Minibinder design against a plasmid maintenance system killer protein

The target was the plasmid maintenance system killer protein from the Parcubacteria group.

Target sequence: MEISFKNEKLKKLCEDYHDLSREYGNKQAEKIMQRIRELQAFENLYDASKLPQLKLHPLKGNYSGCFAVNLIQPYRMIFEPLNGAVADYTTITKIKIIEPRTDYH

Starting binder sequence: MKEEFKELLLEIFKELSKINKDNAKSFLEGYPVIKKLPKDLRIDVFEEELKEVEKKNKKFDKKEAKKIFKEMLESLSDEEIDEVFKEILKEL

A model of the two together, with the target as the first chain:
């Protein structure tokens, strides 16, 4: 999928392993970068949803319209779709990362 | 070569199944989607499962298991790998 970031600061953070490690620790930084590469490699959200380790699921409340994938417990990565329909994951091919790591449930 | 990889990986998946049978089956059943990833990411996904076993069984040789999987990806076709995993799934 095509991946963008909430802002340029977040994009630069997630593109630099050393800065990402400094912010979140080595293990979470490695997982964040792995999740980004996995999401990039899948053509659409439906294919991503079939990778069991992601535990991909829609969010409710303040993050309604967003999705979460697992990092190292208890942390999640949160992103929103930029195209397609939430009812049909095959139509979602562009996403924006909102939170590279959060403890939101 | 295919048979050798099947025998080695079957032992690994039996160890995974002792820790969590549902996770071991989910990897095998999910491989048609996992193989859409680049080979280095497929190895990372497999290692994620191996780490869970290593946490619960310190004697588990994660490095050897990862090496065997990497060698299979380099040596077999996608069709041969699919057959290997289908056969392993039947024996779990």
């Amino acid at each position: 999928m095509e991946i963008s970031f909430k802002n340029e600061k977040l994009k630069k953070l997630c593109e630099d392993y050393h800065d990402l490690s400094r912010e979140y620790g080595n293990k979470q930084a490695e997982k964040i970068m792995q999740r980004i590469r996995e999401l990039q490699a899948f053509e659409n959200l439906y294919d991503a949803s079939k990778l069991p380790q992601l535990k991909l699921h829609p969010l409710k409340g303040n993050y309604s319209g967003c999705f979460a994938v697992n990092l190292i417990q208890p942390y999640r990565m949160i992103f929103e779709p930029l195209n397609g329909a939430v009812a049909d994951y095959t139509t979602i091919t562009k996403i924006k990362i909102i939170e590279p790591r959060t403890d939101y449930h | 070569m295919k048979e050798e990889f099947k025998e080695l990986l079957l032992e690994i998946f039996k160890e995974l199944s002792k820790i969590n049978k549902d996770n071991a089956k989910s990897f095998l059943e999910g491989y048609p989607v996992i193989k859409k990833l680049p080979k280095d990411l497929r190895i990372d996904v497999f290692e994620e499962e191996l780490k869970e076993v290593e946490k619960k069984n310190k004697k588990f040789d994660k490095k050897e298991a990862k090496k065997i999987f990497k060698e299979m990806l380099e040596s077999l076709s996608d069709e041969e790998i699919d057959e290997v995993f289908k056969e392993i799934l039947k024996e779990l």

All structures and effects on binding described here were predicted by computation, and none was measured in an experiment.

Trial 1. L41Y+E49S was expected to hurt binding badly. In the starting binder's third helix, L41 lay against target R37 and E38, and E49 hydrogen-bonded to target Q53. The variant could not be placed reliably on the target. A bulky ring at 41, a side chain too short to reach from 49, or both may have been responsible. The starting design remained the current lead.

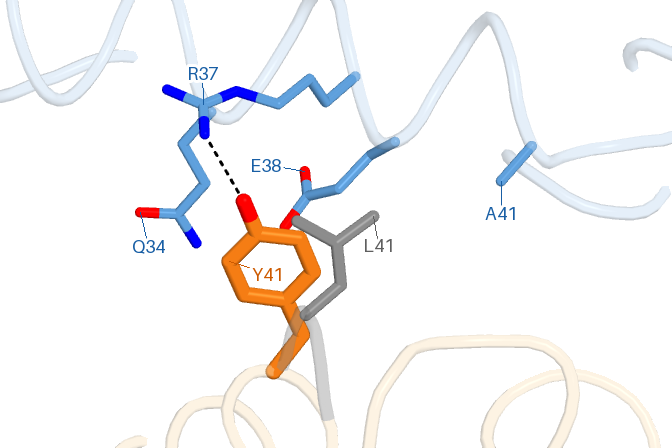
Binder mutation L41Y near target Q34, R37, E38 and A41, with the old side chain in gray, the new one in orange and target residues in blue. These views use one predicted model apiece and draw its polar contacts as dashes; the description keeps to bonds found in a majority of the models.

Trial 2. S26K was expected to make little difference and was not kept. Binder S26, in helix 2, only grazed target P52, and the longer, positively charged lysine did the same, finding no new partner.

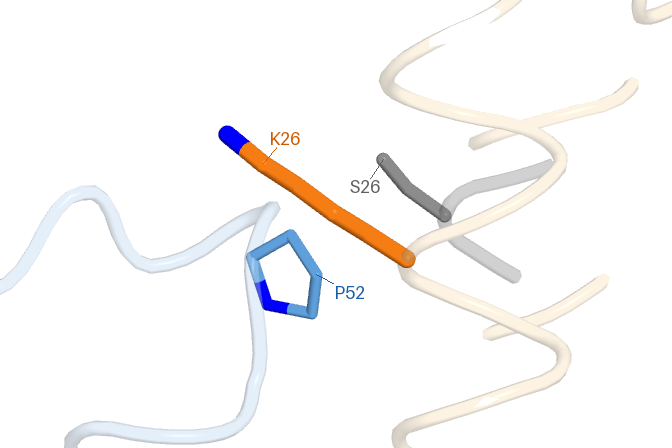
Binder mutation S26K beside target P52.

Trial 3. V45T left predicted binding about where it was. In helix 3, binder V45 rested against target L51, whereas threonine made a backbone hydrogen bond with target Q53. The two side chains are similar in size and branching, and the polar contact may have offset the lost hydrophobic one. Valine stayed.

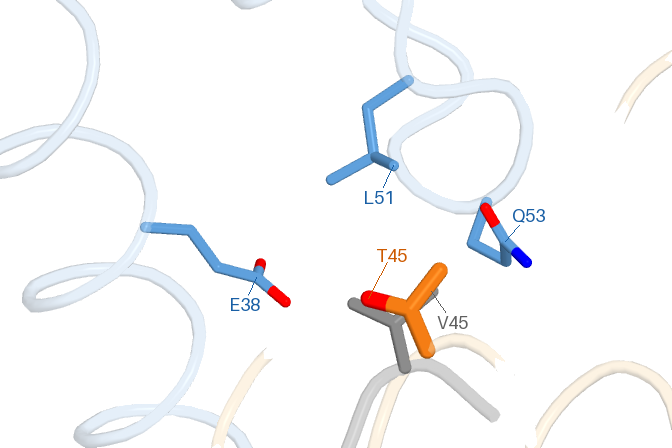
Binder mutation V45T with target E38, L51 and Q53.

Trial 4. L37K was expected to hurt severely and was dropped. Binder L37, in the loop between helices 2 and 3, had leaned on target F42, and with lysine no dependable bound arrangement emerged. The aromatic surface probably needed a hydrophobic partner, and covering it with lysine would risk burying a charge.

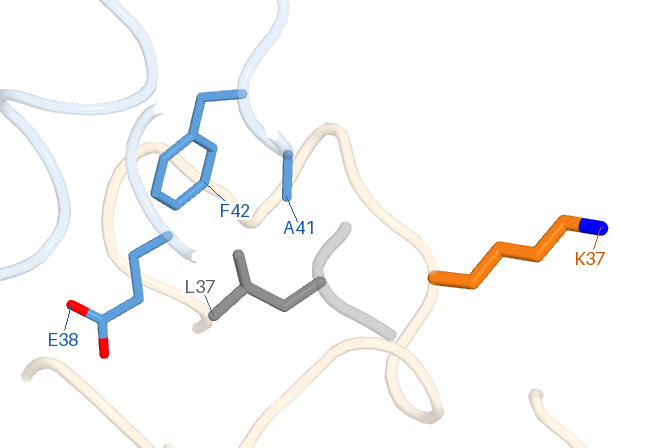
Binder mutation L37K, overlaid on the earlier design's pose, with target E38, A41 and F42.

Trial 5. D40P+D44R was expected to hurt, so the current lead stood. Proline removed the salt bridge from binder D40, early in helix 3, to target R37. Binder R44 still touched target Q34, as the aspartate had, but brought a positive charge close to target R37. Exchanging attraction for repulsion was a plausible cause, although proline could also have disturbed the backbone.

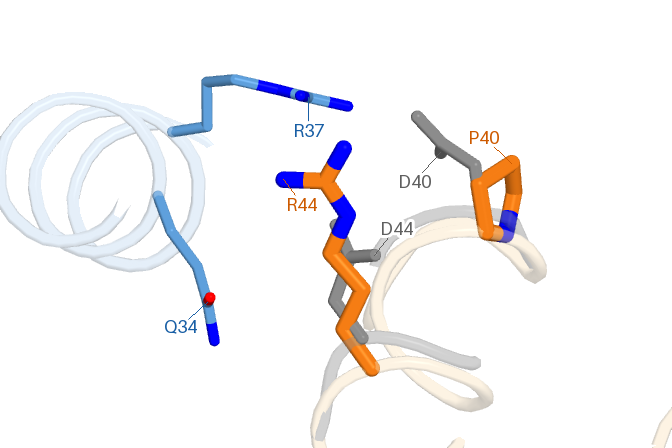
Binder mutations D40P+D44R with target Q34 and R37.

Trial 6. With V53I+K56E, no real change in binding was expected. Both positions lay farther along binder helix 3 and had no lasting contact with the target before or after, which probably explained why added bulk and a reversed charge went unnoticed. Neither mutation was carried forward.

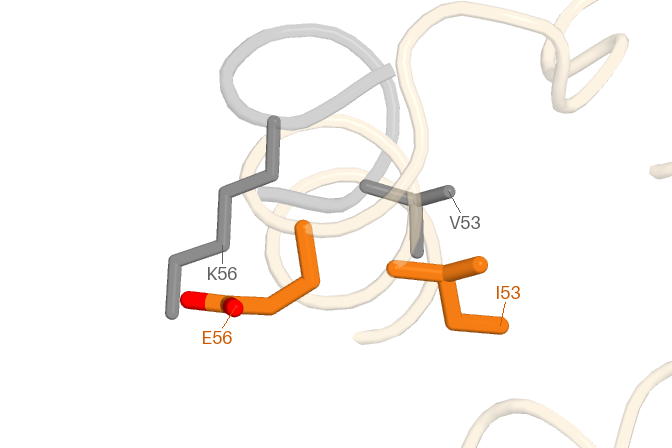
Binder mutations V53I+K56E, with no target residue near enough to be drawn.

Trial 7. D40G was expected neither to help nor to hurt, and was not adopted. Glycine gave up the binder's salt bridge from position 40 to target R37, so that bridge appeared dispensable here. Its loss alone was therefore unlikely to explain trial 5.

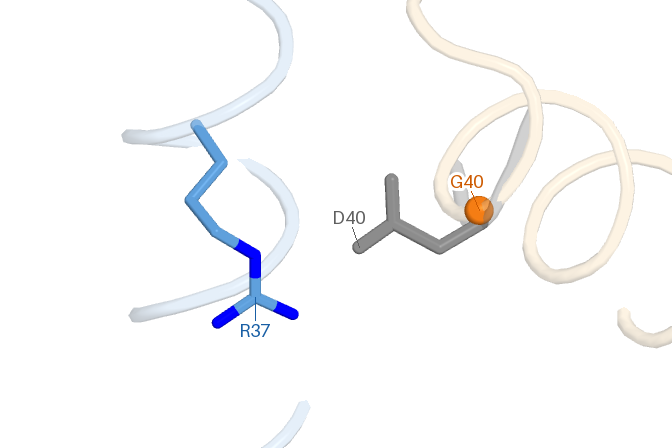
Binder mutation D40G beside target R37.

Trial 8. V33G was expected to hurt binding. Binder V33, in helix 2, had nestled against target F42 and K50, and without its side chain the binder's placement became uncertain. Glycine both removes hydrophobic surface and tends to loosen a helix, and either effect could have mattered. The current lead kept V33.

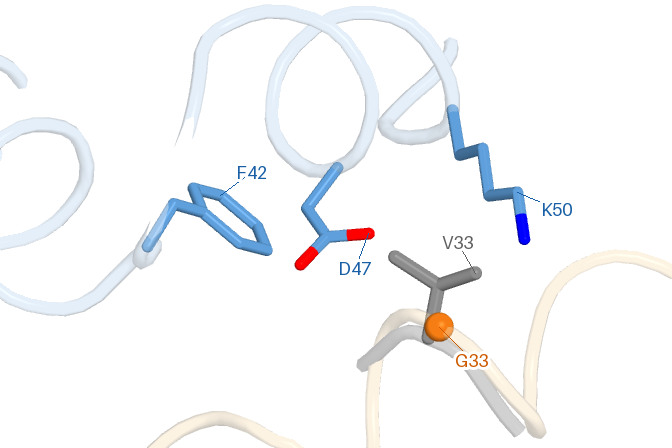
Binder mutation V33G with target F42, D47 and K50.

Trial 9. L37V was expected to help, and the variant became the current lead. The binder's loop leucine had rested on target F42 alone, while valine met both A41 and F42. Elsewhere, binder N23 gained contact with target P52 and a hydrogen bond to target K55, and binder D40 lost its salt bridge to target R37. A shorter side chain that was still hydrophobic may have let the binder settle so that helix 2 engaged more fully.

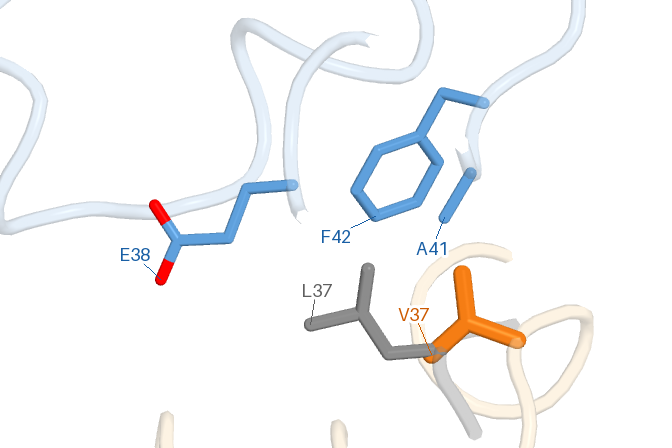
Binder mutation L37V with target E38, A41 and F42.

Trial 10. N23L was expected to hurt and was set aside. In binder helix 2, leucine kept the asparagine's contact with target P52 and added one with Q53, but could not hydrogen-bond to target K55. Binder E49 also lost both its packing and its hydrogen bond with target Q53. The new nonpolar contact seemed a poor exchange for these polar interactions.

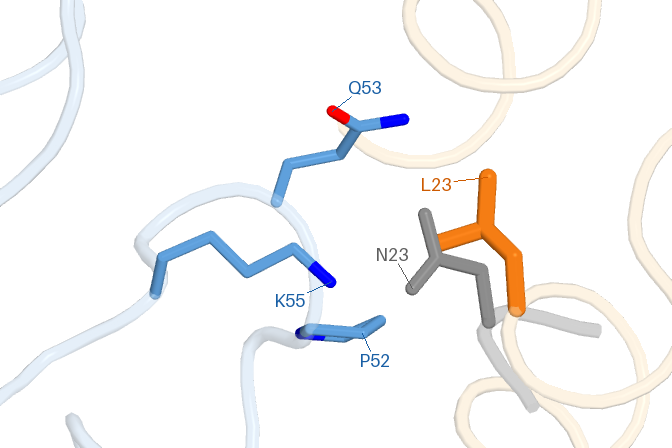
Binder mutation N23L with target P52, Q53 and K55.

Trial 11. G30Q+E48K was expected to hurt greatly. Binder G30, in helix 2, had only brushed target K50. Binder E48, in helix 3, had formed salt bridges with target K31 and R35, hydrogen-bonded to Q34 and touched Q53, despite lying near the target's acidic E38. The variant gave no trustworthy complex and was discarded. Lysine facing two positive residues was a likely cause, but crowding by the new glutamine could not be excluded.

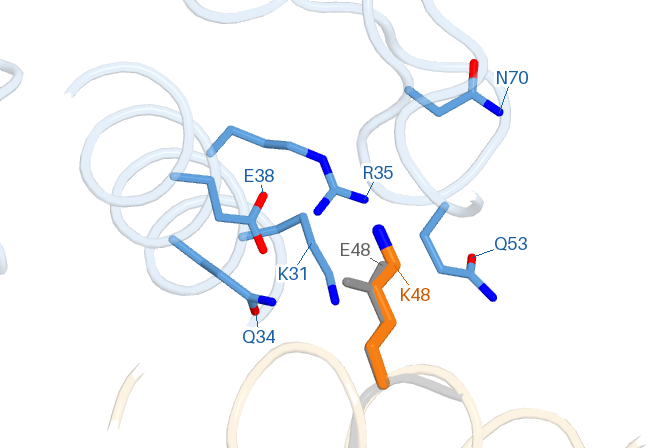
Binder mutation E48K, overlaid on the earlier design's pose, with target K31, Q34, R35, E38 and Q53.

Trial 12. D44L was expected to help binding. In the current lead, binder D44 in helix 3 had held a salt bridge to target R37. Leucine only skimmed target Q34 and R37, but binder D40 recovered its own bridge to that arginine. These contacts did not clearly explain the gain, though leucine's stronger preference for helices may have contributed. The current lead now carried L37V+D44L.

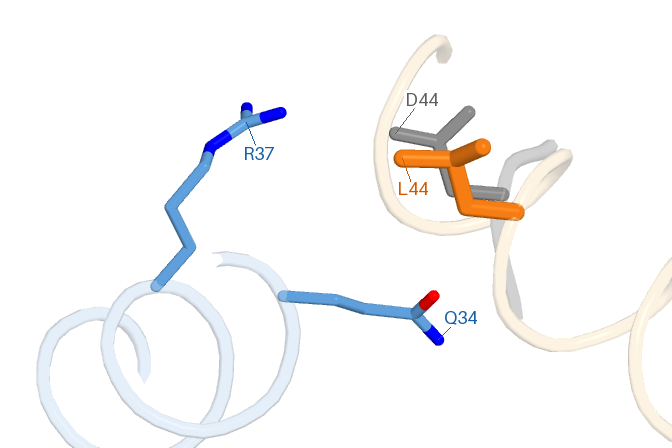
Binder mutation D44L with target Q34 and R37.

Trial 13. V37L, which restored the starting loop residue, was expected to hurt. Leucine kept target F42 but lost A41, and binder N23 parted from target P52 and K55. Closer contact between binder L44 and target Q34 apparently did not compensate. This mirrored trial 9 and supported the idea that side-chain size at 37 influenced how helix 2 sat. V37 was retained.

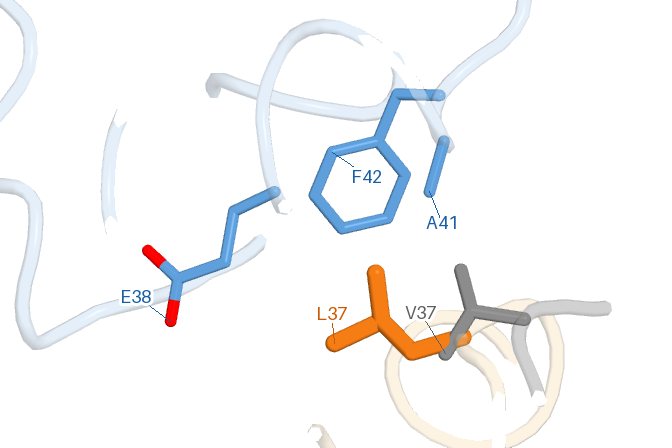
Binder mutation V37L with target E38, A41 and F42.

Trial 14. For I34M+E48S, the expected harm to binding was large. Binder I34, in helix 2, had lain against target L51, while binder E48 had paired with target K31 and R35 and hydrogen-bonded to Q34. No reliable binding mode was found for the variant, and it was not kept. Serine removed the charge and methionine changed the shape of a hydrophobic contact, but this trial could not separate the two.

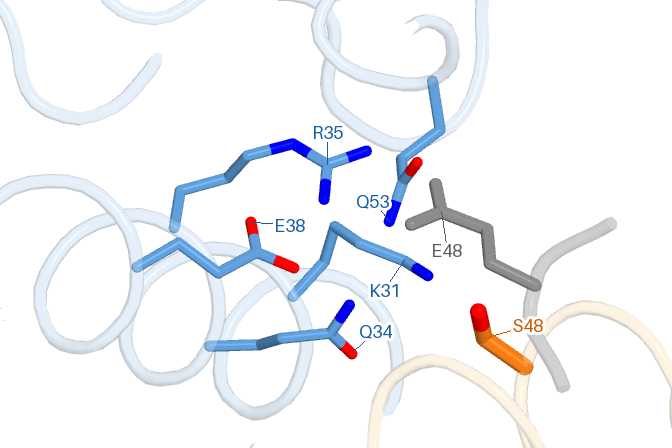
Binder mutation E48S, from I34M+E48S, with target K31, Q34, R35, E38 and Q53.

Trial 15. E48S alone was expected to hurt badly, and the current lead was unchanged. The binder again lacked a well-defined position on the target, probably because a short, neutral serine could not replace the salt bridges to target K31 and R35. This mutation was enough to account for trial 14, leaving the effect of I34M unknown.

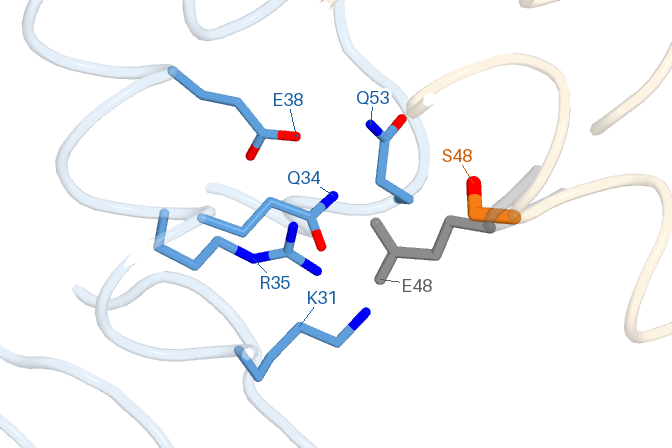
Binder mutation E48S with target K31, Q34, R35, E38 and Q53.

Trial 16. E49A was expected to hurt a great deal and was rejected. From helix 3, binder E49 had lain across target P52 and Q53 and hydrogen-bonded to the latter, whereas alanine scarcely reached Q53. Binder N23 also lost target P52 and K55, although binder L44 gained contact with target Q34. The long, polar glutamate seemed to steady this whole part of the interface, and its removal may have contributed in trial 1 too.

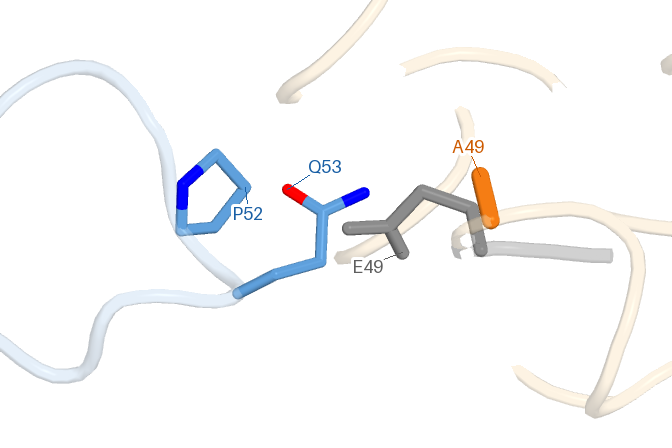
Binder mutation E49A with target P52 and Q53.

Trial 17. Together, L41V+L44K were expected to hurt. In binder helix 3, V41 still met target R37 and E38, as leucine had, while K44 kept a faint contact with target Q34 and lost the one with R37. Such small changes did not settle the cause. Valine may have covered less surface, or lysine may have been unwelcome near target R37, as suspected for arginine in trial 5. Both leucines stayed.

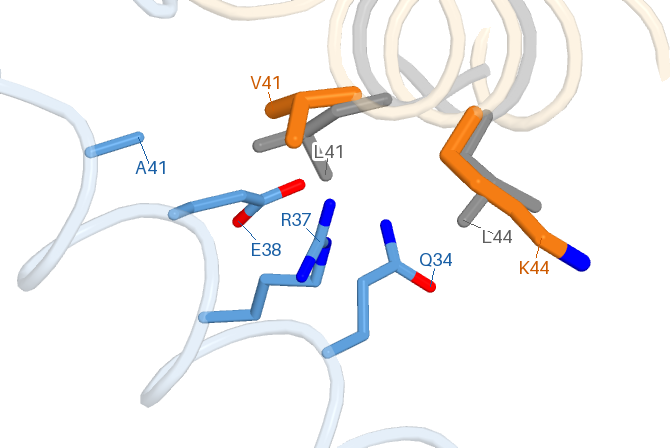
Binder mutations L41V+L44K with target Q34, R37, E38 and A41.

Trial 18. S26K+E48D was expected to help, and both mutations entered the current lead. Binder K26 rested on target P52, as S26 had by this stage. Binder D48 kept the glutamate's interactions with target K31, R35, Q34 and Q53 and remained near target E38, while binder K36 lost its salt bridge to target D47. The contacts did not explain the improvement. S26K had been neutral in trial 2, but on a different background, so neither mutation could be credited alone.

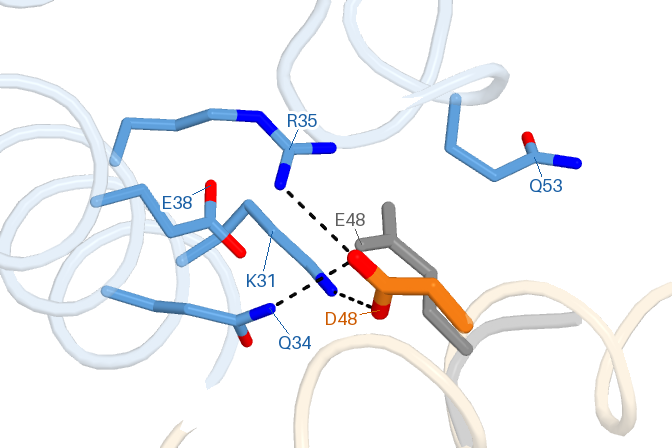
Binder mutation E48D with target K31, Q34, R35, E38 and Q53.

The best design overall came from trial 18. It carried S26K+L37V+D44L+E48D, had a confidently modelled interface and was predicted to bind far better than the starting design.

Final binder sequence: MKEEFKELLLEIFKELSKINKDNAKKFLEGYPVIKKVPKDLRILVFEDELKEVEKKNKKFDKKEAKKIFKEMLESLSDEEIDEVFKEILKEL

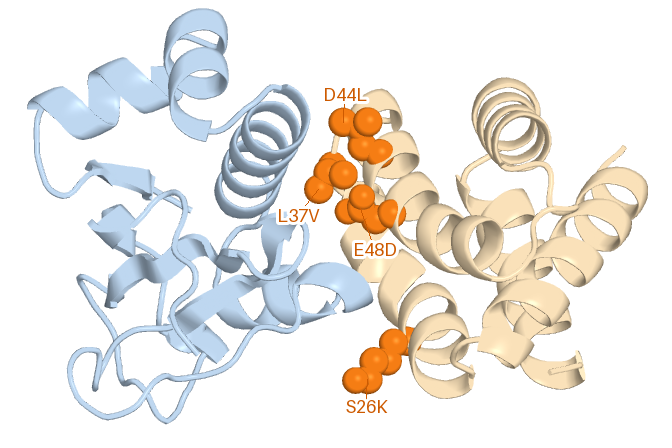
The whole final complex, with the target in pale blue, the binder in pale orange and the side chains of S26K+L37V+D44L+E48D as orange spheres.

The predictions favored a binder with two polar anchors on helix 3. One was an acidic residue at 48, facing target K31, Q34 and R35, where aspartate and glutamate both made the salt bridges. The other was glutamate at 49, reaching target P52 and Q53. Nearby, asparagine at binder position 23, which hydrogen-bonded to target K55, was preferred to leucine.

Over the target's hydrophobic A41, F42 and L51, the predictions favored compact nonpolar side chains on the binder: valine over glycine at 33, and valine over leucine at 37. Binder I34 and V45 covered target L51, and binder L41 lay along target R37 and E38, although threonine was tolerated at 45 and positions 34 and 41 were never changed alone. At binder position 44, leucine was preferred to aspartate.

The changes predicted to be most worth avoiding were removing the acid at binder position 48, trimming 49 to alanine and placing lysine at 37. A positive residue at 44, close to target R37, also looked unfavorable, though it was only tried alongside other mutations. Salt bridges were not all equally valuable: those from binder K36 and D40 could be lost in designs predicted to bind as well or better, while every variant without an acid facing target K31 and R35 was predicted to bind far worse.